Antibody Fv variants against ribosomal protein eL30

The target was large ribosomal subunit protein eL30 from Methanosphaerula palustris.

Target sequence: MDFNASLRKAIKTGDVLLGQNSTAECIKDGKAQMIVVAANCPSTYRTMLDEQNDVYVHTYEGSSMQLGKACGKPFMVSALAIVNAGESDIISLKRA

Starting Fv, numbered sequentially along each chain: VH: QVQLQESGPGLVKPSQTLSLTCSFSGFSLSSDAVAVGWIRQPSGKGLEWLAHIWWDDDKLYNPSLKSRLTISKDTSKNQVSLKITSVTAADTAVYFCARVDIDTGSYDSWGQGTLVTVSS VL: DIQMTQSTSSLSASVGDRVTITCRASQSISSSLNWYQQKPGKAVKLLIYWANNLHSGVPSRFSGSGSGTDYTLTISSLQQEDFATYFCQQMFDEVATFGQGTKLEIK

Modelled complex:
Amino acid sequence: MDFNASLRKAIKTGDVLLGQNSTAECIKDGKAQMIVVAANCPSTYRTMLDEQNDVYVHTYEGSSMQLGKACGKPFMVSALAIVNAGESDIISLKRA
Amino acid sequence: QVQLQESGPGLVKPSQTLSLTCSFSGFSLSSDAVAVGWIRQPSGKGLEWLAHIWWDDDKLYNPSLKSRLTISKDTSKNQVSLKITSVTAADTAVYFCARVDIDTGSYDSWGQGTLVTVSS
Amino acid sequence: DIQMTQSTSSLSASVGDRVTITCRASQSISSSLNWYQQKPGKAVKLLIYWANNLHSGVPSRFSGSGSGTDYTLTISSLQQEDFATYFCQQMFDEVATFGQGTKLEIK
Repeated sequence: MDFNASLRKAIKTGDVLLGQNSTAECIKDGKAQMIVVAANCPSTYRTMLDEQNDVYVHTYEGSSMQLGKACGKPFMVSALAIVNAGESDIISLKRA
Repeated sequence: QVQLQESGPGLVKPSQTLSLTCSFSGFSLSSDAVAVGWIRQPSGKGLEWLAHIWWDDDKLYNPSLKSRLTISKDTSKNQVSLKITSVTAADTAVYFCARVDIDTGSYDSWGQGTLVTVSS
Repeated sequence: DIQMTQSTSSLSASVGDRVTITCRASQSISSSLNWYQQKPGKAVKLLIYWANNLHSGVPSRFSGSGSGTDYTLTISSLQQEDFATYFCQQMFDEVATFGQGTKLEIK
């Protein structure tokens, strides 16, 4: 799949929360279907995510700056949570 | 030929709500990967960012002001609105709207600004 | 929050001078730094984006440099139309922050 296109579709038609803080709250609330992290996501934050067995974490092949651009934002995005993929096929990456 | 123009009340009394409208042309805030932001400048002072609204309806606010700010868009009218509640004299400024483009990561087109004075 | 500091608030120069304006971030912003020009009665104008990229239509006498926390705007040969106020601004995080501005005045 074209990951960037699938991500933009999820943002446009679904419910996606951008940023480390929003992602952490989403996990705490049990609403995340999938998490995406940048390749340069801080190791302490990544360790916290690895402790979450019930949420699939996908590592984006790019920096937080590149992930920000993939989301249609000029600022860095180190992590994001997909609550609802909408019309996107992006959640096909996770294995049930 | 990206253009933005601010409109507002000119004069607002303390404790009232300030309502601003940005009317724009030359881009789409639904099909283009852009935002419209609001920036203000008190007389003789620097620029202060207030809020952004993005093409995907993501809304970001200056943390020091967020309890008083509401940003919204009407993409069918090519308009963005900002409300600032409970105004004081500290809210007297020229208010600008500007487009953020993701390719440049910057405010690449600005309106001319509209003066808002908060006075009894 | 990221603080942007322009330590010089006013600078006097003559036409033909080389002028350097500085901007310092309170933390590394990975070159996510923009420069703007403001003149009274005119819309604010983007000059430089991502630290060193010249925006379309901006004269080549403008250039940007820097990385990490320290950034500069250089005007290689000052023209009459360049007397204005210049702002830096970071777009590294979701909170846009401007420097205080540097007013460039005729000597």

All structures and outcomes here were predicted computationally, and none was tested by experiment.

Trial 1 made the heavy substitution I102Y in CDR-H3, where Ile102 lay against the target's loop residues Gly72, Lys73 and Pro74. Predicted affinity decreased sharply relative to the starting design, which was kept. The variant could not be placed reliably on the target, so its contacts were unknown. A tyrosine ring may have been too bulky for a position so close to the loop backbone.

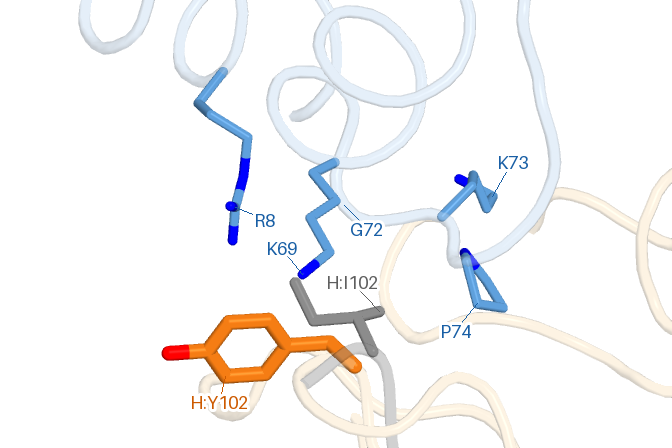
Heavy I102Y overlaid on the earlier pose, with the old side chain gray, the new one orange and target Arg8, Lys69, Gly72, Lys73 and Pro74 blue. The close-ups each come from a single predicted structure, whose polar contacts are dashed; only those that persist from model to model count as bonds in the text.

Trial 2 combined light S32L and E94L. Ser32 in CDR-L1 had grazed target Met65, and Glu94 in CDR-L3 had rested against target Phe75. The pair was predicted to be very harmful and was dropped. No dependable binding geometry emerged, leaving it unclear which of the two polar-to-hydrophobic changes was responsible.

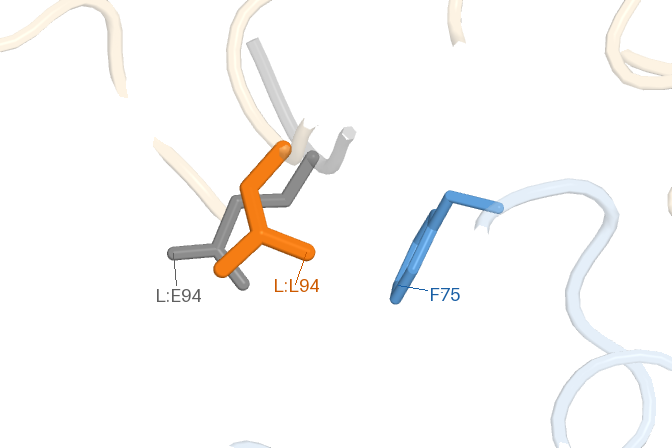
Light E94L overlaid on the earlier pose, beside target Phe75.

Trial 3 changed CDR-L3 with light F92R and E94D. Phe92 had contacted target Met76 and shared a backbone-to-backbone hydrogen bond with it, while Glu94 had touched target Phe75. The substitutions were expected to reduce affinity greatly, and the starting design stayed. The modelled complex was too uncertain to interpret, although a charged arginine would plausibly suit methionine less well than a phenyl ring did.

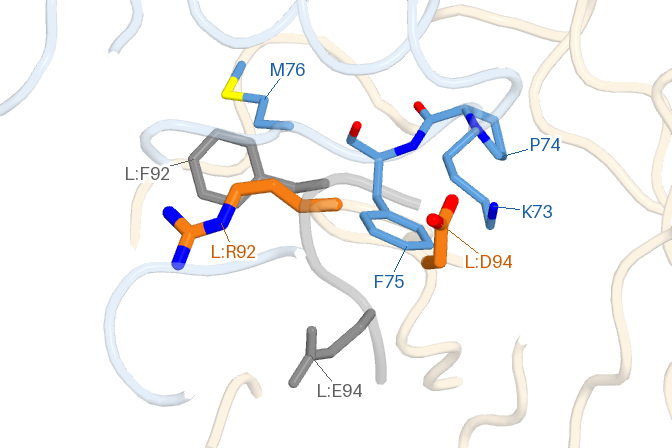
Light F92R and E94D overlaid on the earlier pose, with target Lys73, Pro74, Phe75 and Met76.

Trial 4 introduced light D93T in the same loop, where Asp93 had only brushed target Phe75. Predicted affinity increased, and the variant became the best design so far. Thr93 made just glancing contact with target Phe75 and Met76, so new packing hardly explained the gain. Removing a negative charge beside two hydrophobic side chains may have helped.

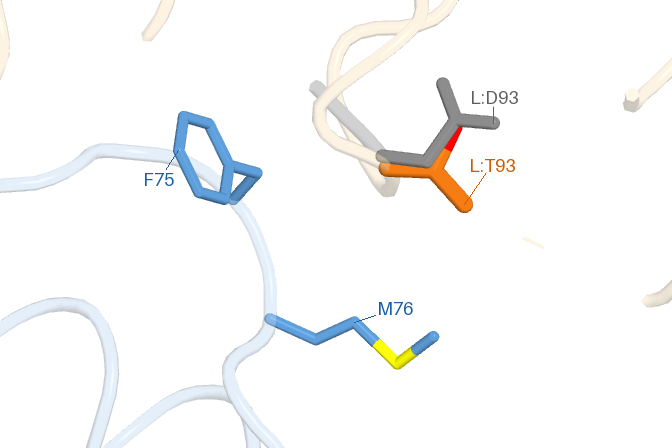
Light D93T beside target Phe75 and Met76.

Trial 5 made heavy W55Y in CDR-H2. Trp55 had covered the target's helical Arg8 and Lys12 as well as Gly72, to whose backbone it hydrogen-bonded. The substitution was predicted to impair binding severely and was discarded. Tyr55 kept only a faint contact with target Gly72. Light Trp50 also lost target Met65, and light Met91 lost target Pro74, suggesting that the smaller ring let the whole Fv shift.

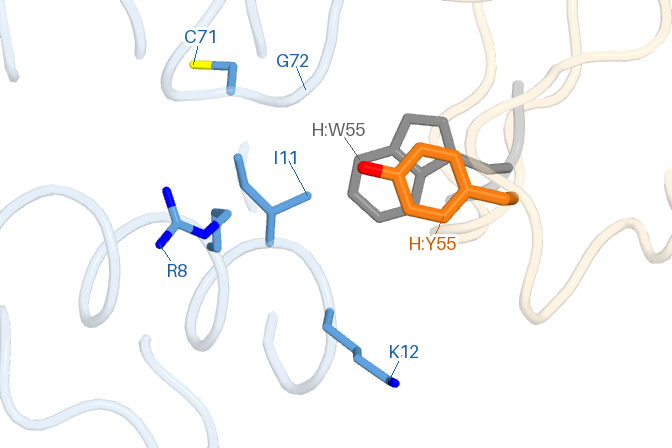
Heavy W55Y with target Arg8, Ile11, Lys12, Cys71 and Gly72.

Trial 6 paired heavy I102D with light F92Q. Ile102 had sat against target Gly72, Lys73 and Pro74, and Phe92 against target Met65 and Met76, with its backbone bonded to the latter. A large decrease in predicted affinity followed, so neither was kept. The variant had no reliable placement, possibly because both chains had traded a hydrophobic contact residue for a polar one.

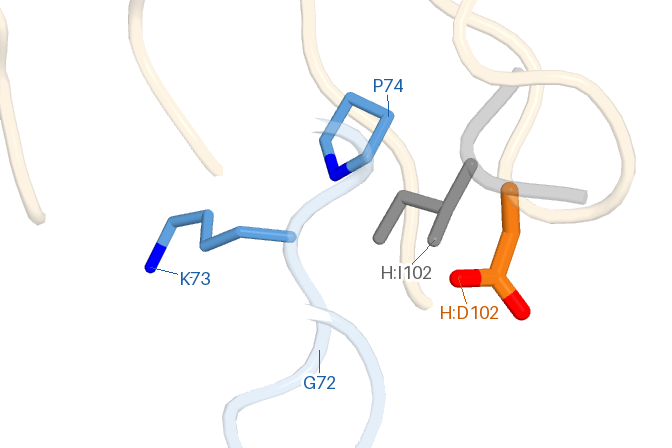
Heavy I102D overlaid on the earlier pose, with target Gly72, Lys73 and Pro74.

Trial 7 combined heavy W54I and light E94N. Trp54 in CDR-H2 had spanned target Lys73, Pro74 and Phe75, and Glu94 had also met Phe75. The pair was predicted to be harmful and was set aside. Ile54 reached only Lys73, whereas Asn94 still touched Phe75. Other contacts rearranged, with heavy Asp56 losing target Ile11 and heavy Val100 gaining target Pro74, for example. Reduced coverage of the target loop was a likely cause, though neither substitution was tested alone.

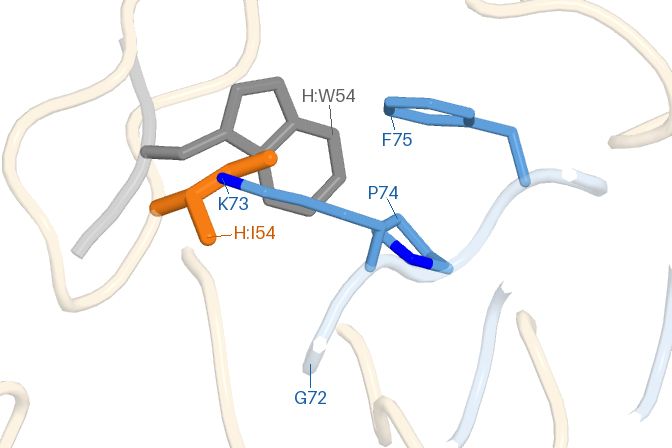
Heavy W54I with target Gly72, Lys73, Pro74 and Phe75.

Trial 8 altered CDR-H2 with heavy D58E and L60Y. Asp58 had lain against target Lys73 in a salt bridge, and Leu60 had contacted target Phe75. Together they were expected to enhance affinity, and both entered the best design so far. Tyr60 stayed on Phe75, while Glu58 merely skimmed target Val16, Leu17, Leu18 and Lys73. Heavy Ala33 gained contact with target Gly72, and heavy Trp55 lost its hydrogen bond to that residue. Aromatic packing on Phe75 may have outweighed the lost polar bonds, but the contacts gave no clear explanation.

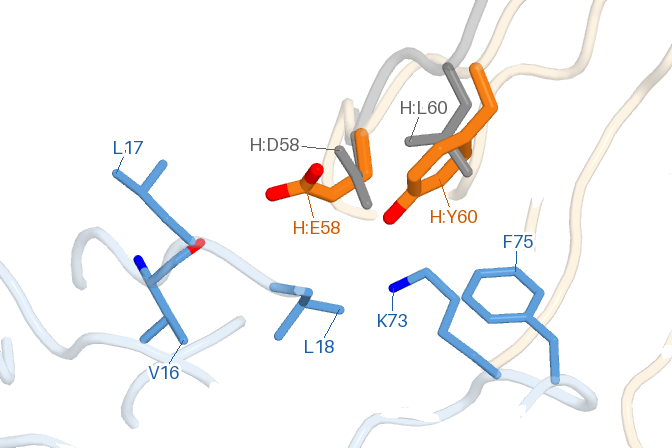
Heavy D58E and L60Y with target Val16, Leu17, Leu18, Lys73 and Phe75.

Trial 9 made heavy W54E and V100F. Trp54 had covered target Lys73, Pro74 and Phe75, while Val100 in CDR-H3 had only just reached Pro74. Predicted affinity decreased steeply, and the pair was rejected. No trustworthy complex was obtained. Glutamate could have removed needed aromatic surface, phenylalanine could have crowded the proline, or both.

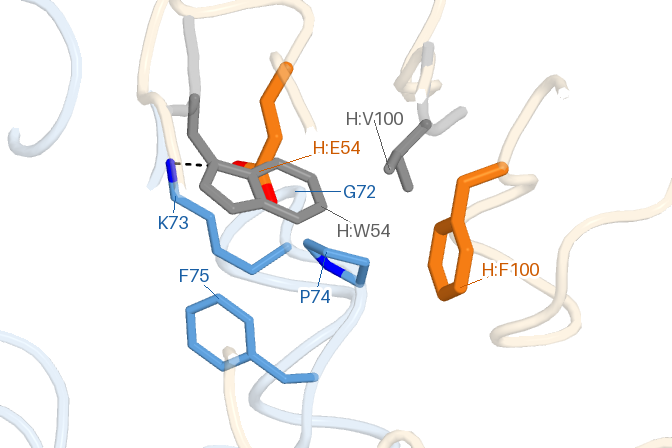
Heavy W54E and V100F with target Gly72, Lys73, Pro74 and Phe75.

Trial 10 joined heavy D56Q to light T93F. Asp56 in CDR-H2 had touched target Ile11 and formed a salt bridge with target Lys73, and Thr93 had grazed target Phe75. The combination was predicted to impair binding greatly and was not retained. Gln56 kept Ile11 but offered Lys73 only a neutral hydrogen bond, and Phe93 settled against target Met76. Heavy Glu58 gained a salt bridge to Lys73, while heavy Asp32 lost its bridges to target Arg8 and Lys12. Poorer charge pairing overall may have accounted for the decline.

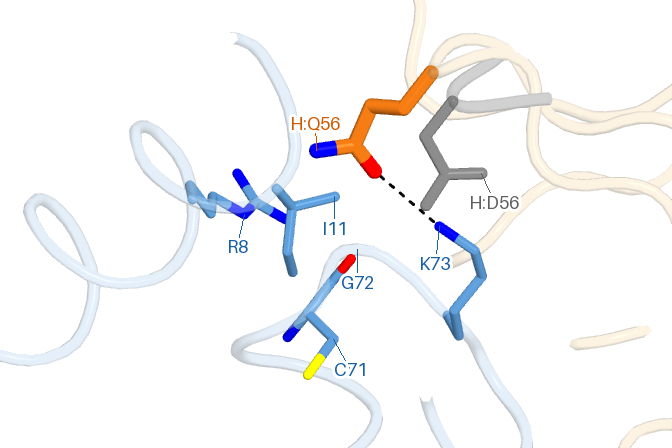
Heavy D56Q with target Arg8, Ile11, Cys71, Gly72 and Lys73.

Trial 11 combined heavy A33E and Y60I. Ala33 in CDR-H1 had contacted target Gly72, and Tyr60 had rested on target Phe75. The pair was predicted to improve binding and was carried into the best design so far. Glu33 formed a salt bridge with target Arg8, and Ile60 maintained the Phe75 contact without a ring. Heavy Trp55 regained its hydrogen bond to Gly72 and heavy Glu58 paired with target Lys73, although heavy Asp32 lost its bridges to target Arg8 and Lys12. The rearranged charge pairs may have fitted better, but neither substitution could be credited separately.

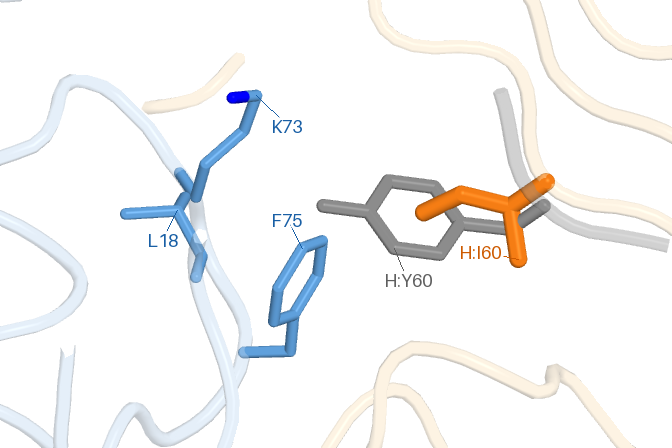
Heavy Y60I with target Leu18, Lys73 and Phe75.

Trial 12 made heavy W55L. Trp55 had lain across target Arg8, Ile11, Lys12 and Gly72, hydrogen-bonding to the glycine backbone. Leucine was expected to reduce affinity substantially, so tryptophan stayed. Leu55 did little more than brush Lys12, and a new contact between heavy Ile102 and target Lys73 did not compensate. Hydrophobicity alone seemed insufficient, as leucine lacked both the broad face and the hydrogen bond donor of the indole.

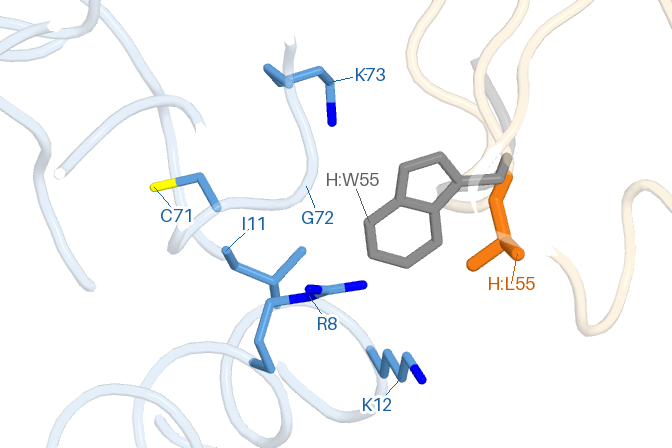
Heavy W55L with target Arg8, Ile11, Lys12, Cys71, Gly72 and Lys73.

Trial 13 introduced heavy E58W and light E94Y. Glu58 had formed a salt bridge with target Lys73, and Glu94 had bordered target Phe75. These substitutions were predicted to be strongly harmful and were dropped. Trp58 lay against Lys73 and Phe75, Tyr94 also touched Phe75, and heavy Ile60 lost its contact there. The large rings probably displaced existing packing while also costing a charge pair.

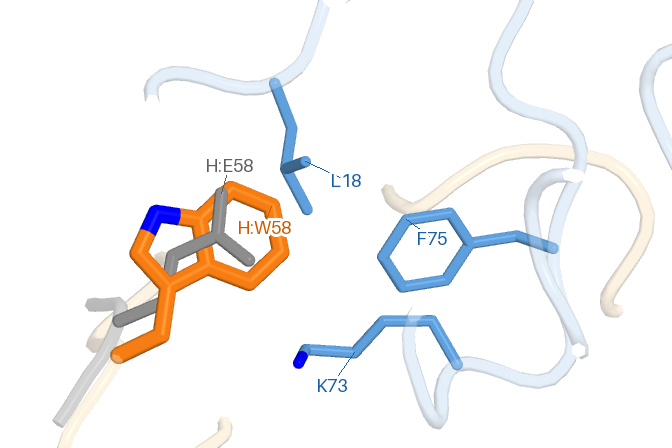
Heavy E58W with target Leu18, Lys73 and Phe75.

Trial 14 combined heavy W54F and W55Y. Trp54 had spanned target Lys73, Pro74 and Phe75, and Trp55 had covered target Arg8, Ile11, Lys12 and Gly72. The pair was predicted to be harmless, with about the same affinity, and the best design so far was retained. Phe54 reached the same loop residues, while Tyr55 contacted Ile11, Lys12 and Gly72 and hydrogen-bonded to the backbone of target Cys71. Heavy Asp32 took over the Arg8 salt bridge from heavy Glu33. A smaller neighbour may have let tyrosine seat itself better than in trial 5, though other positions had also changed since then.

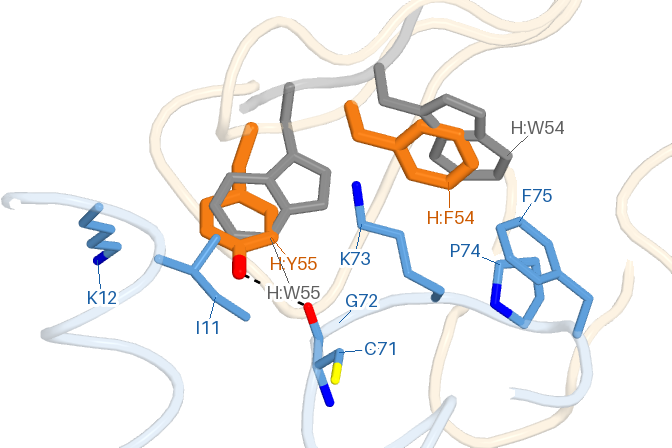
Heavy W54F and W55Y with target Ile11, Lys12 and Cys71 through Phe75.

Trial 15 paired heavy W55Y with heavy I60M. Trp55 had contacted target Arg8, Ile11, Lys12 and Gly72, and Ile60 had touched target Phe75. Predicted affinity decreased heavily, and neither was adopted. Met60 still met Phe75, but Tyr55 retained only the hydrogen bond to the Gly72 backbone, and heavy Glu58 lost its salt bridge with target Lys73. As in trial 5, tyrosine beside heavy Trp54 failed to cover the target helix, suggesting that a hydrogen bond could not replace that packing. A contribution from methionine remained possible.

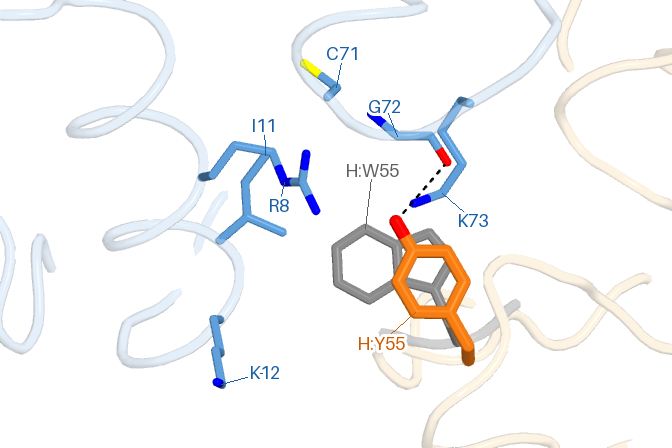
Heavy W55Y with target Arg8, Ile11, Lys12, Cys71, Gly72 and Lys73.

Trial 16 made heavy V100M and light E94L. Val100 had lightly touched target Pro74, and Glu94 had lain beside target Phe75. The pair was predicted to impair binding severely and was discarded. Its placement was too uncertain for contacts to explain the result, although light Leu94 had accompanied a similar outcome in trial 2.

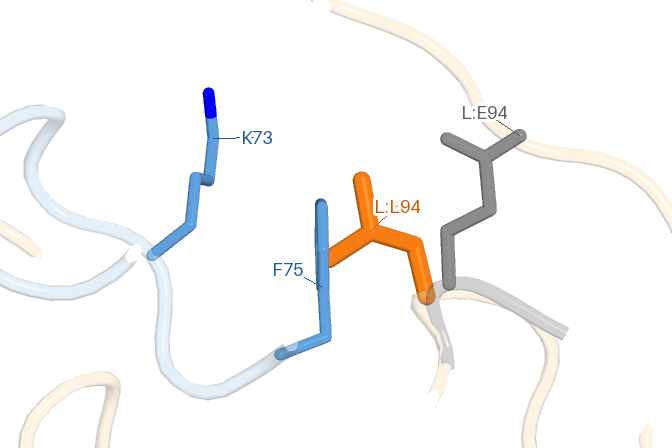
Light E94L overlaid on the earlier pose, with target Lys73 and Phe75.

The best design overall came from trial 11. It carried heavy A33E, D58E and L60I and light D93T relative to the start, and its predicted affinity was much higher.

Final Fv: VH: QVQLQESGPGLVKPSQTLSLTCSFSGFSLSSDEVAVGWIRQPSGKGLEWLAHIWWDDEKIYNPSLKSRLTISKDTSKNQVSLKITSVTAADTAVYFCARVDIDTGSYDSWGQGTLVTVSS VL: DIQMTQSTSSLSASVGDRVTITCRASQSISSSLNWYQQKPGKAVKLLIYWANNLHSGVPSRFSGSGSGTDYTLTISSLQQEDFATYFCQQMFTEVATFGQGTKLEIK

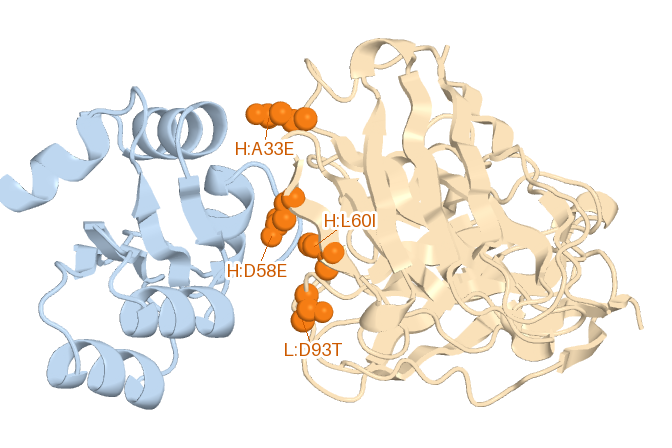
The final complex, with the target pale blue, the Fv pale orange and side chains that differ from the start as orange spheres.

Overall, the predictions favored a binder that enclosed the target loop from Gly72 to Met76 and covered the nearby helix. Heavy positions 54 and 55 needed aromatic rings, either two tryptophans or phenylalanine followed by tyrosine. Acidic side chains suited the target's basic residues, with heavy Glu33 facing Arg8 and heavy Asp56 and Glu58 facing Lys73. Hydrophobic side chains supplied much of the rest: heavy Ile60 on target Phe75, heavy Ile102 on target Gly72, light Met91 on target Pro74, light Trp50 on target Met65, and light Phe92 on target Met65 and Met76. Neutral threonine was preferred to aspartate at light 93.

The predictions disfavored tyrosine at heavy 102, leucine at heavy 55, and tyrosine at heavy 55 while Trp54 remained. On the weaker evidence of paired substitutions, they also argued against non-aromatic residues at heavy 54, loss of charge at heavy 56 or 58, larger residues at heavy 100, polar residues at heavy 102 or light 92, and replacing light Glu94 beside target Phe75.